The target is profilin from Neoheterodontei.

Target sequence: MSWDDHVKSLMKGPGMQMAGIFGMDGNPWAKSAGFNPSVPEVARLVRLVQGGDPGGEGITLCGIKYMYRSPADDGLLTVLSLGGEEKYVCNVCQSTKGVVLGVSLASSAGASREYMDKYKNYLKGIGY

Starting minibinder: HFSRAELIELMKLTEEEYEDVLENLRIMDPEFMREMLRGYLEGLGYSPEEQARMIESLEERAQ

In silico complex, binder last:
């Protein structure tokens, strides 16, 4: 499967609005249309999911501030949007070689977290 | 048992962000919200005891 095919599969998750797969440096390998977090935004999420300090700028995605738990567990981090009209969660899943981001409606947070964790484990199982 | 104004200041939130937290506490799974709040407060440097007191106050105000 191509990276674009993986993103299409992620977009089938519960309440999924946007998704992307990124290198550990924050550069995109593939992403859904309209999902344009900056490289620094994704890089801070990578540091956080690896148990590091995200820095004084905190966590944002596409300019939206997120509340996060610290530290992250087992390469899985869920962050919750603050402000804005819609409430989102972003599940950040570290695989072997990259990170998978899925932004879903907050009402679907538990189901989407489960979906993302399973997908991360699938990617790890095929060497990513 | 923190006031609204104290929680906004201590958590470094805008008023709009504070109201979002209360809304989330009302509609989302309570244990999920506690995990999120503990992580946020820990990132701000609060002890587990301080976190518990602040979360309890938030939960009371969301009722």
């Amino acid at each position: 499967m191509s990276w674009d095919d993986h993103v299409k599969s992620l977009m089938k998750g519960p309440g999924m609005q946007m998704a992307g797969i990124f290198g550990m440096d924050g550069n995109p390998w593939a992403k859904s249309a309209g999902f344009n977090p900056s490289v620094p935004e994704v890089a801070r999420l990578v540091r956080l999911v690896q148990g590091g300090d995200p820095g004084g700028e905190g966590i944002t995605l596409c300019g939206i501030k997120y509340m996060y738990r610290s530290p992250a567990d087992d390469g899985l981090l869920t962050v919750l949007s603050l402000g804005g009209e819609e409430k989102y969660v972003c599940n950040v899943c570290q695989s072997t070689k990259g990170v998978v981001l899925g932004v879903s409606l907050a009402s679907s947070a538990g189901a989407s977290r489960e979906y993302m964790d399973k997908y991360k484990n699938y990617l790890k199982g095929i060497g990513y | 048992h923190f006031s609204r104004a104290e929680l906004i200041e201590l958590m470094k939130l805008t008023e709009e962000e504070y109201e979002d937290v209360l809304e989330n506490l009302r509609i989302m799974d309570p244990e999920f919200m506690r995990e999120m709040l503990r992580g946020y407060l820990e990132g701000l440097g609060y002890s587990p005891e301080e976190q518990a007191r602040m979360i309890e106050s938030l939960e009371e105000r969301a009722q």

All structures and binding outcomes here are computed, not measured.

Problem: Does a trial of E16R, E17Q and G39Q leave the binder better or worse than its parent, the best design so far?

Solution: Worse, by prediction. The replacements remove two negative charges from helix 2 and enlarge a glycine in helix 3. Neither design docks convincingly, so contacts cannot explain the drop. The starting design remains the parent.

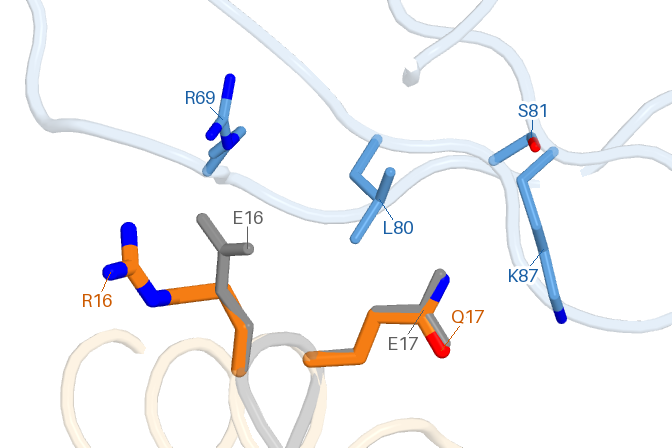
E16R and E17Q near target R69, L80, S81 and K87, with the parent overlaid on the new pose (old side chains gray, new orange, target residues blue). Throughout, dashed lines are the polar contacts of just the one model drawn; the text counts only contacts that most of the models share.

Problem: Does E42A make the binder more or less effective?

Solution: Neither; predicted binding is about the same. Trimming this helix 3 glutamate leaves the binder still without a reliable pose, and the parent stays.

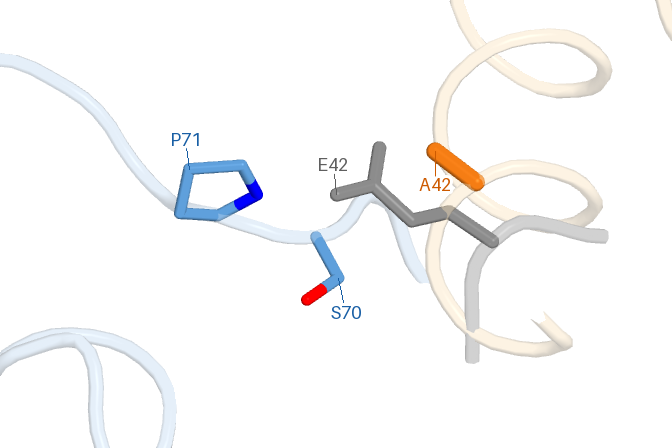
E42A near target S70 and P71.

Problem: Would M33E give a stronger or weaker candidate?

Solution: Weaker, the prediction suggests. A charge replaces a hydrophobic side chain in helix 3, but with no settled pose before or after, the cause is unclear. The parent stays.

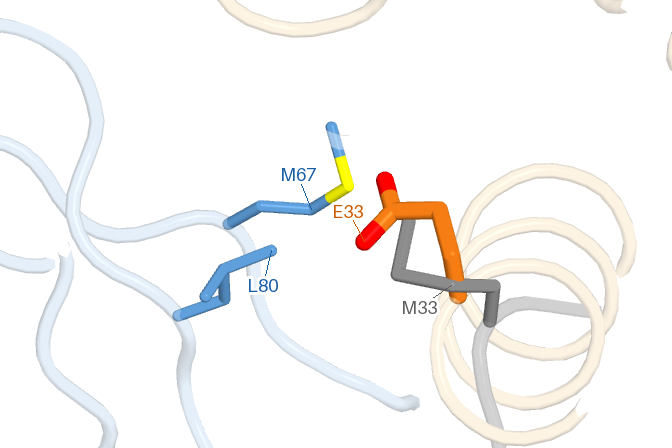
M33E near target M67 and L80.

Problem: Which way does affinity move with D20G, E23D and M36F?

Solution: Predicted affinity rises sharply, and a credible pose appears. In helix 3, F36 packs against target M67, Y68, R69, V79 and L80, a largely hydrophobic patch that plausibly suits a ring. In helix 2, G20 grazes target L82 and D23 rests against target K87. This trial cannot divide the credit, and all three replacements enter the new parent.

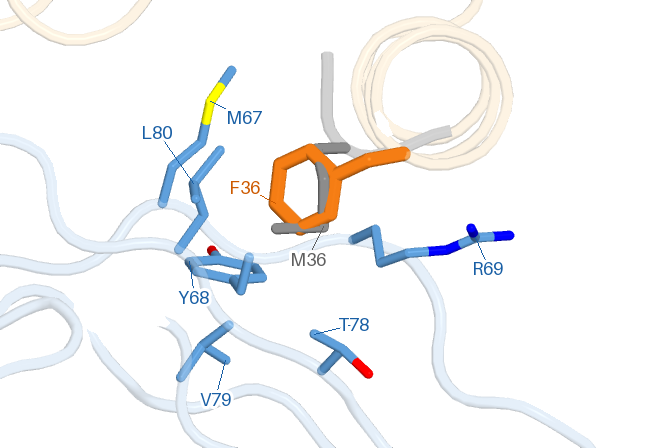
M36F among target M67, Y68, R69, T78, V79 and L80.

Problem: Does F36I weaken or strengthen the grip on the target?

Solution: It greatly weakens the predicted grip. The ring lay across the target patch from M67 to L80, and with isoleucine no dependable pose remains. Hydrophobicity alone seems insufficient, so F36 stays.

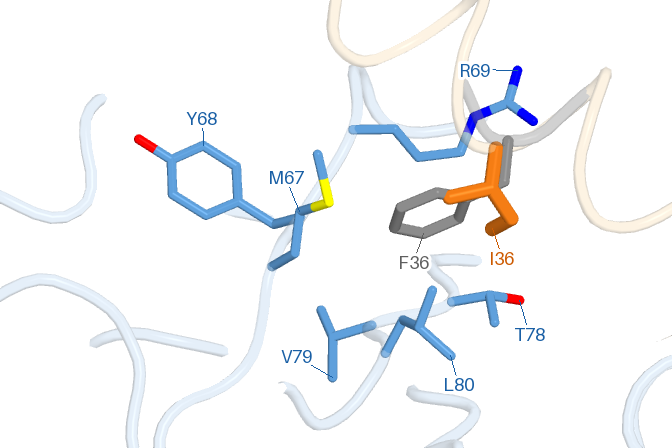
F36I overlaid on the parent's pose, near target M67, R69 and L80.

Problem: With F32W, E35K and G39Y, does the binder hold on more or less avidly?

Solution: Less avidly, as modelled. W32 keeps phenylalanine's contacts with target V89 and A109 and adds T78. Y39 presses on target R69, which glycine only brushed, and binder E17 gains contact with target K65. However, K35 loses glutamate's salt bridges to target R69 and R113 and may be repelled by them. No single replacement can be blamed, and the parent stays.

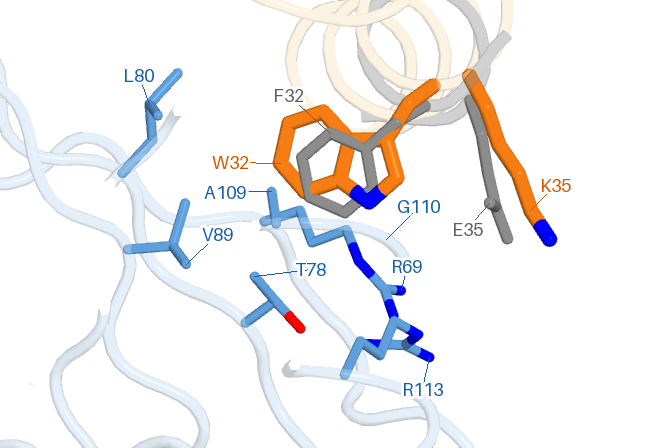
F32W and E35K near target R69, T78, V89, A109 and R113.

Problem: Colleagues disagree over whether F36A binds better or worse than the parent. What is your opinion?

Solution: It is predicted to bind far worse. Alanine's methyl group presumably cannot cover the target surface around M67 and L80, and the pose becomes unreliable. F36 stays.

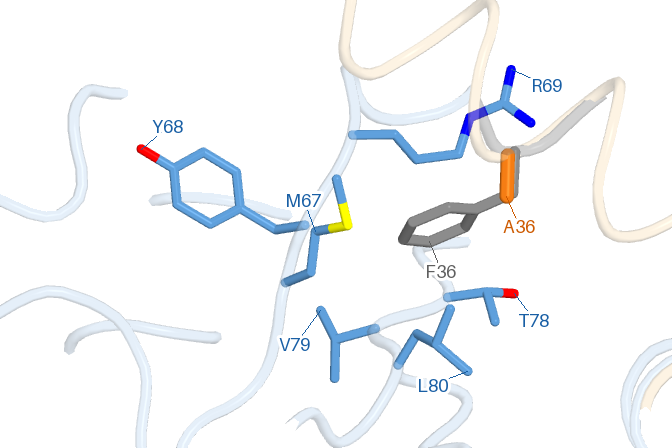
F36A overlaid on the parent's pose, near target M67, R69 and L80.

Problem: Does F32W alone render the binder more or less effective?

Solution: Far more effective, by prediction. The larger ring retains target V89 and A109 and reaches T78 and L80, probably filling this mostly nonpolar site better. Binder F36 also gains target T78, while binder M28 loses target L80. The earlier combined loss therefore points to E35K, G39Y or both. W32 joins the parent.

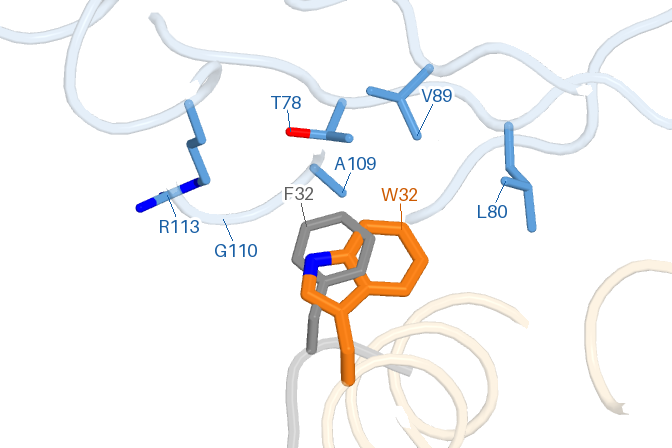
F32W among target T78, L80, V89 and A109.

Problem: Is the G39S variant a stronger or weaker candidate?

Solution: Weaker, in the model. Glycine skims target R69 and S70, whereas serine packs against R69. Binder E35 loses its backbone hydrogen bond to target R69, and binder F36 loses target T78. Even a small side chain may crowd this target loop, so G39 stays.

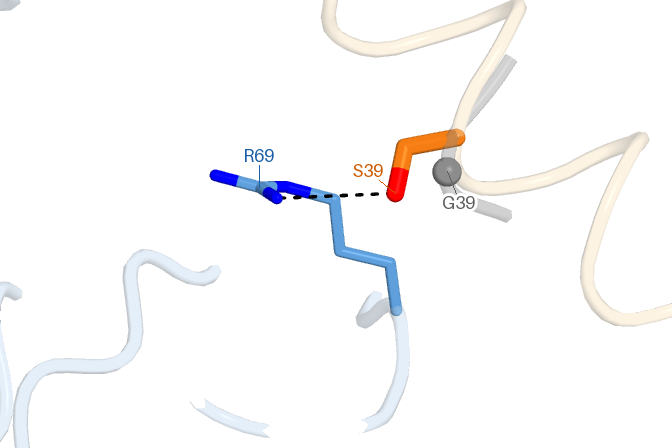
G39S beside target R69.

Problem: In which direction does F36D move affinity?

Solution: Steeply downward, by prediction. The ring's packing on target M67, T78, L80 and their neighbours gives way to an uncertain pose. Despite target R69 nearby, a short, charged side chain probably suits this patch poorly. F36 stays.

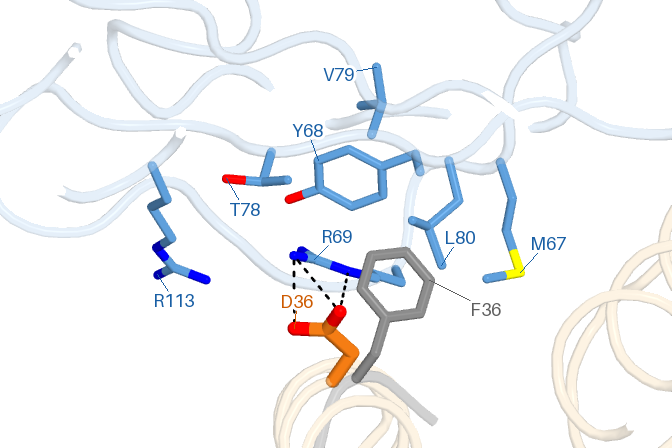
F36D near target M67, R69, L80 and R113.

Problem: Does F36V tighten or loosen the grip?

Solution: It loosens the modelled grip greatly, leaving no trustworthy pose. Like isoleucine, valine branches near the backbone, which helices tolerate less well, and it likely cannot span target M67 to L80. F36 stays.

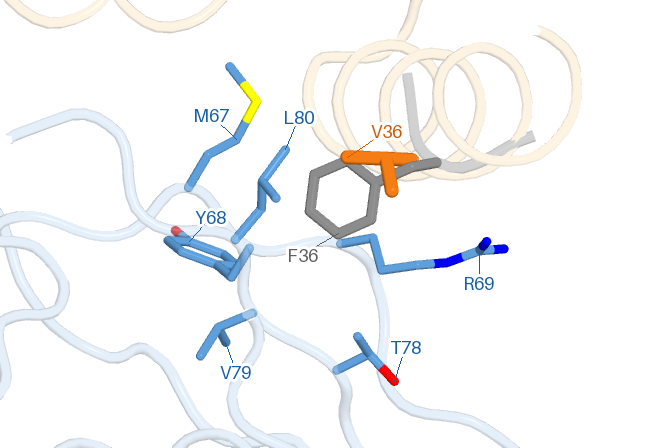
F36V overlaid on the parent's pose, near target M67, T78 and L80.

Problem: Does the Y40H variant bind more or less avidly than the parent?

Solution: Less avidly, the prediction says. Histidine keeps tyrosine's contact with target M67 in this part of helix 3 and adds a hydrogen bond to the backbone of target Y68. Binder G39 also gains hydrogen bonds with target S70. These gains do not explain the loss, though a smaller, more polar ring may cover the methionine less well. Y40 stays.

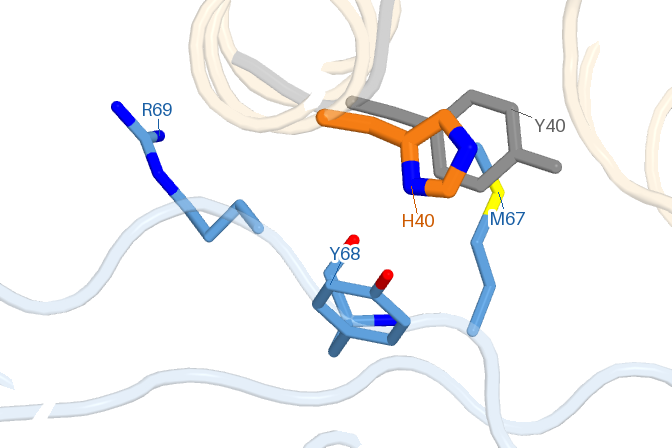
Y40H beside target M67, Y68 and R69.

Problem: A colleague asks whether L37F binds better or worse than the parent. What would you say?

Solution: Worse, as computed. In helix 3, leucine only grazes target M67, while phenylalanine packs against it. The closer contact leaves the decline unexplained, and L37 stays.

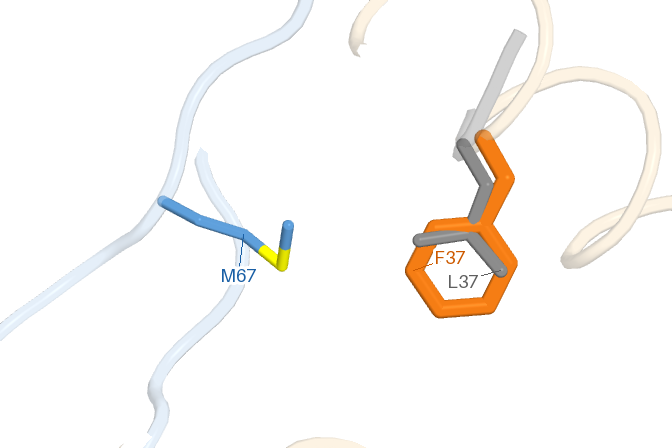
L37F beside target M67.

Problem: Do E17A, G20A and E35F make the binder more or less effective?

Solution: Much less effective, by prediction, with no convincing pose. In the parent, E17 forms a salt bridge with target K65 and packs on L82, G20 skims target L82 and K87, and E35 has a backbone hydrogen bond to target R69. Losing acids beside basic target residues could matter, as could crowding at position 20, but the effects are inseparable. The parent stays.

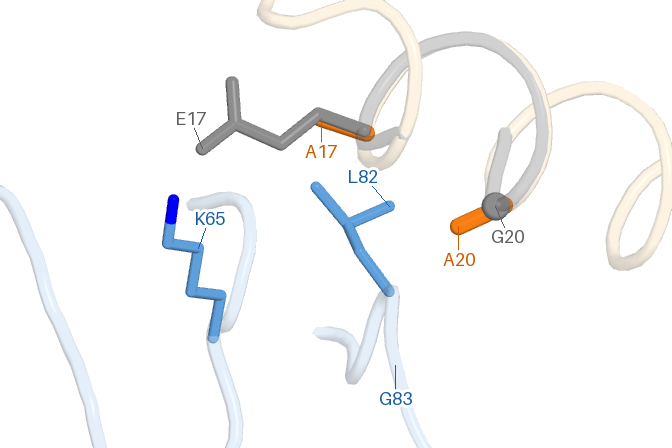
E17A and G20A overlaid on the parent's pose, near target K65, L82 and G83.

Problem: Would G43M yield a stronger or weaker candidate?

Solution: Stronger, the model suggests. Glycine makes no lasting target contact, whereas methionine reaches from helix 3 to target Y68 and R69. Its flexible, nonpolar chain probably extends the packing along this loop. M43 joins the parent.

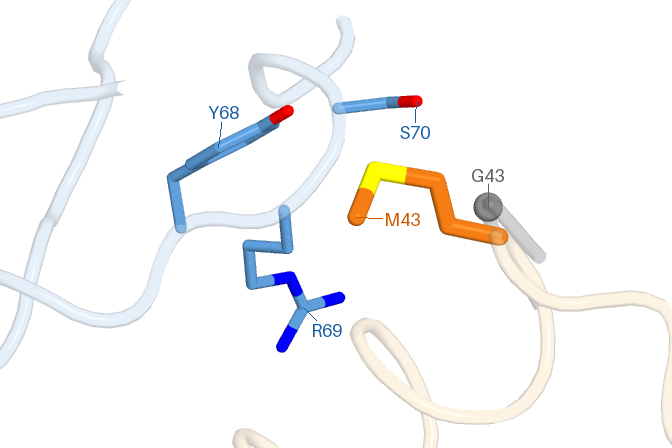
G43M beside target Y68, R69 and S70.

Problem: Where does affinity go with L37A?

Solution: Predicted affinity falls a long way, and the binder adopts a different pose. Alanine lacks even leucine's light touch on target M67, a loss that seems too small to explain the result. Since phenylalanine also fares worse, leucine may be sized to support the binder's own fold. L37 stays.

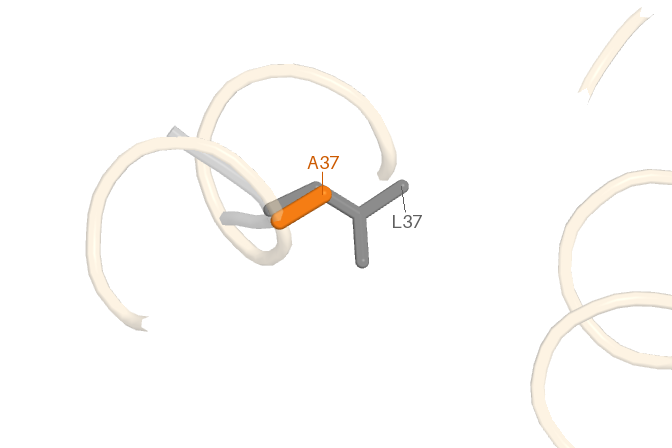
L37A with the parent overlaid on the new pose and no target residue close enough to draw.

Problem: Does F36M strengthen or weaken the grip?

Solution: It weakens the predicted grip greatly. Methionine touches much the same target patch, trading T78 for Y68, but the pose shifts. Binder K12, L37 and M43 gain contacts with target K65, M67 and G58 respectively, while binder D23 and I27 lose target K87 and W32 loses target V89. The rigid ring may fix the binder's orientation as a flexible chain cannot. This reversal suggests that M36F contributed to the earlier joint gain, and F36 stays.

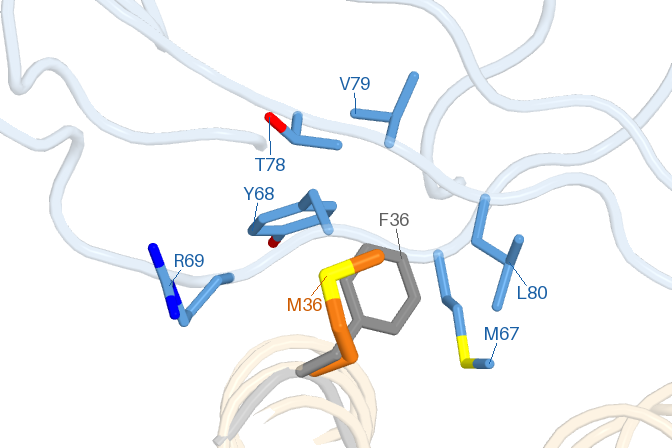
F36M near target M67, Y68, T78 and L80, with the parent overlaid on the new pose.

Problem: With E17K, W32N and F36A, is binding more or less avid?

Solution: Far less avid, as predicted, and the pose is no longer credible. Lysine replaces the acid paired with target K65, and both rings that pack on target T78 and L80 are removed. F36A was already very damaging alone, so the other replacements cannot be judged. The parent stays.

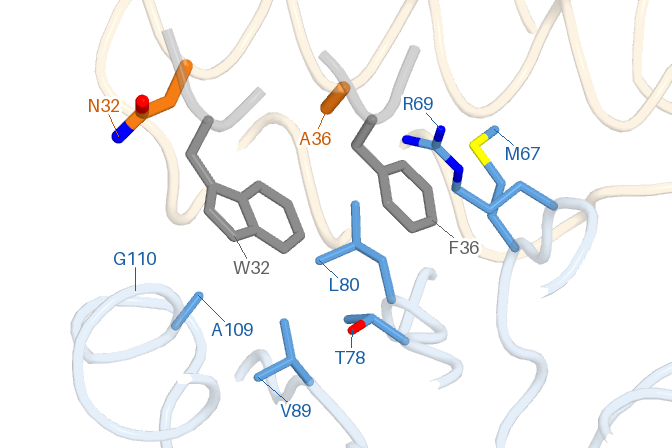
W32N and F36A overlaid on the parent's pose, near target M67, T78, L80 and V89.

The best design carries D20G, E23D, F32W, M36F and G43M, and is predicted to bind far better than the start.

Final sequence: HFSRAELIELMKLTEEEYEGVLDNLRIMDPEWMREFLRGYLEMLGYSPEEQARMIESLEERAQ

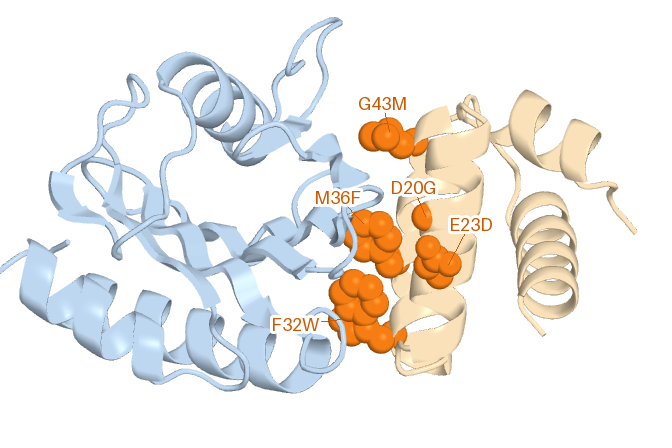
The final complex, with the target pale blue, the binder pale orange and side chains that differ from the start as orange spheres.

The predictions favor two aromatic anchors on binder helix 3. Position 36 wants phenylalanine against target M67, R69, T78, V79 and L80, where small, branched, charged and flexible alternatives all fare far worse. Position 32 prefers tryptophan against target T78, L80, V89 and A109. Around them, the models favor M43 against target Y68 and R69, Y40 and L37 near target M67, and a bare glycine at 39.

On helix 2, the modelled interface pairs binder E17 with target K65 and binder D23 with target K87, while binder N24 hydrogen-bonds to the backbone of target S81. Keeping these residues, along with G20 and E35, is prudent, although none is tested alone. The predictions argue against replacing the anchors, crowding target R69 from position 39, resizing L37, or assuming that an added contact means tighter binding.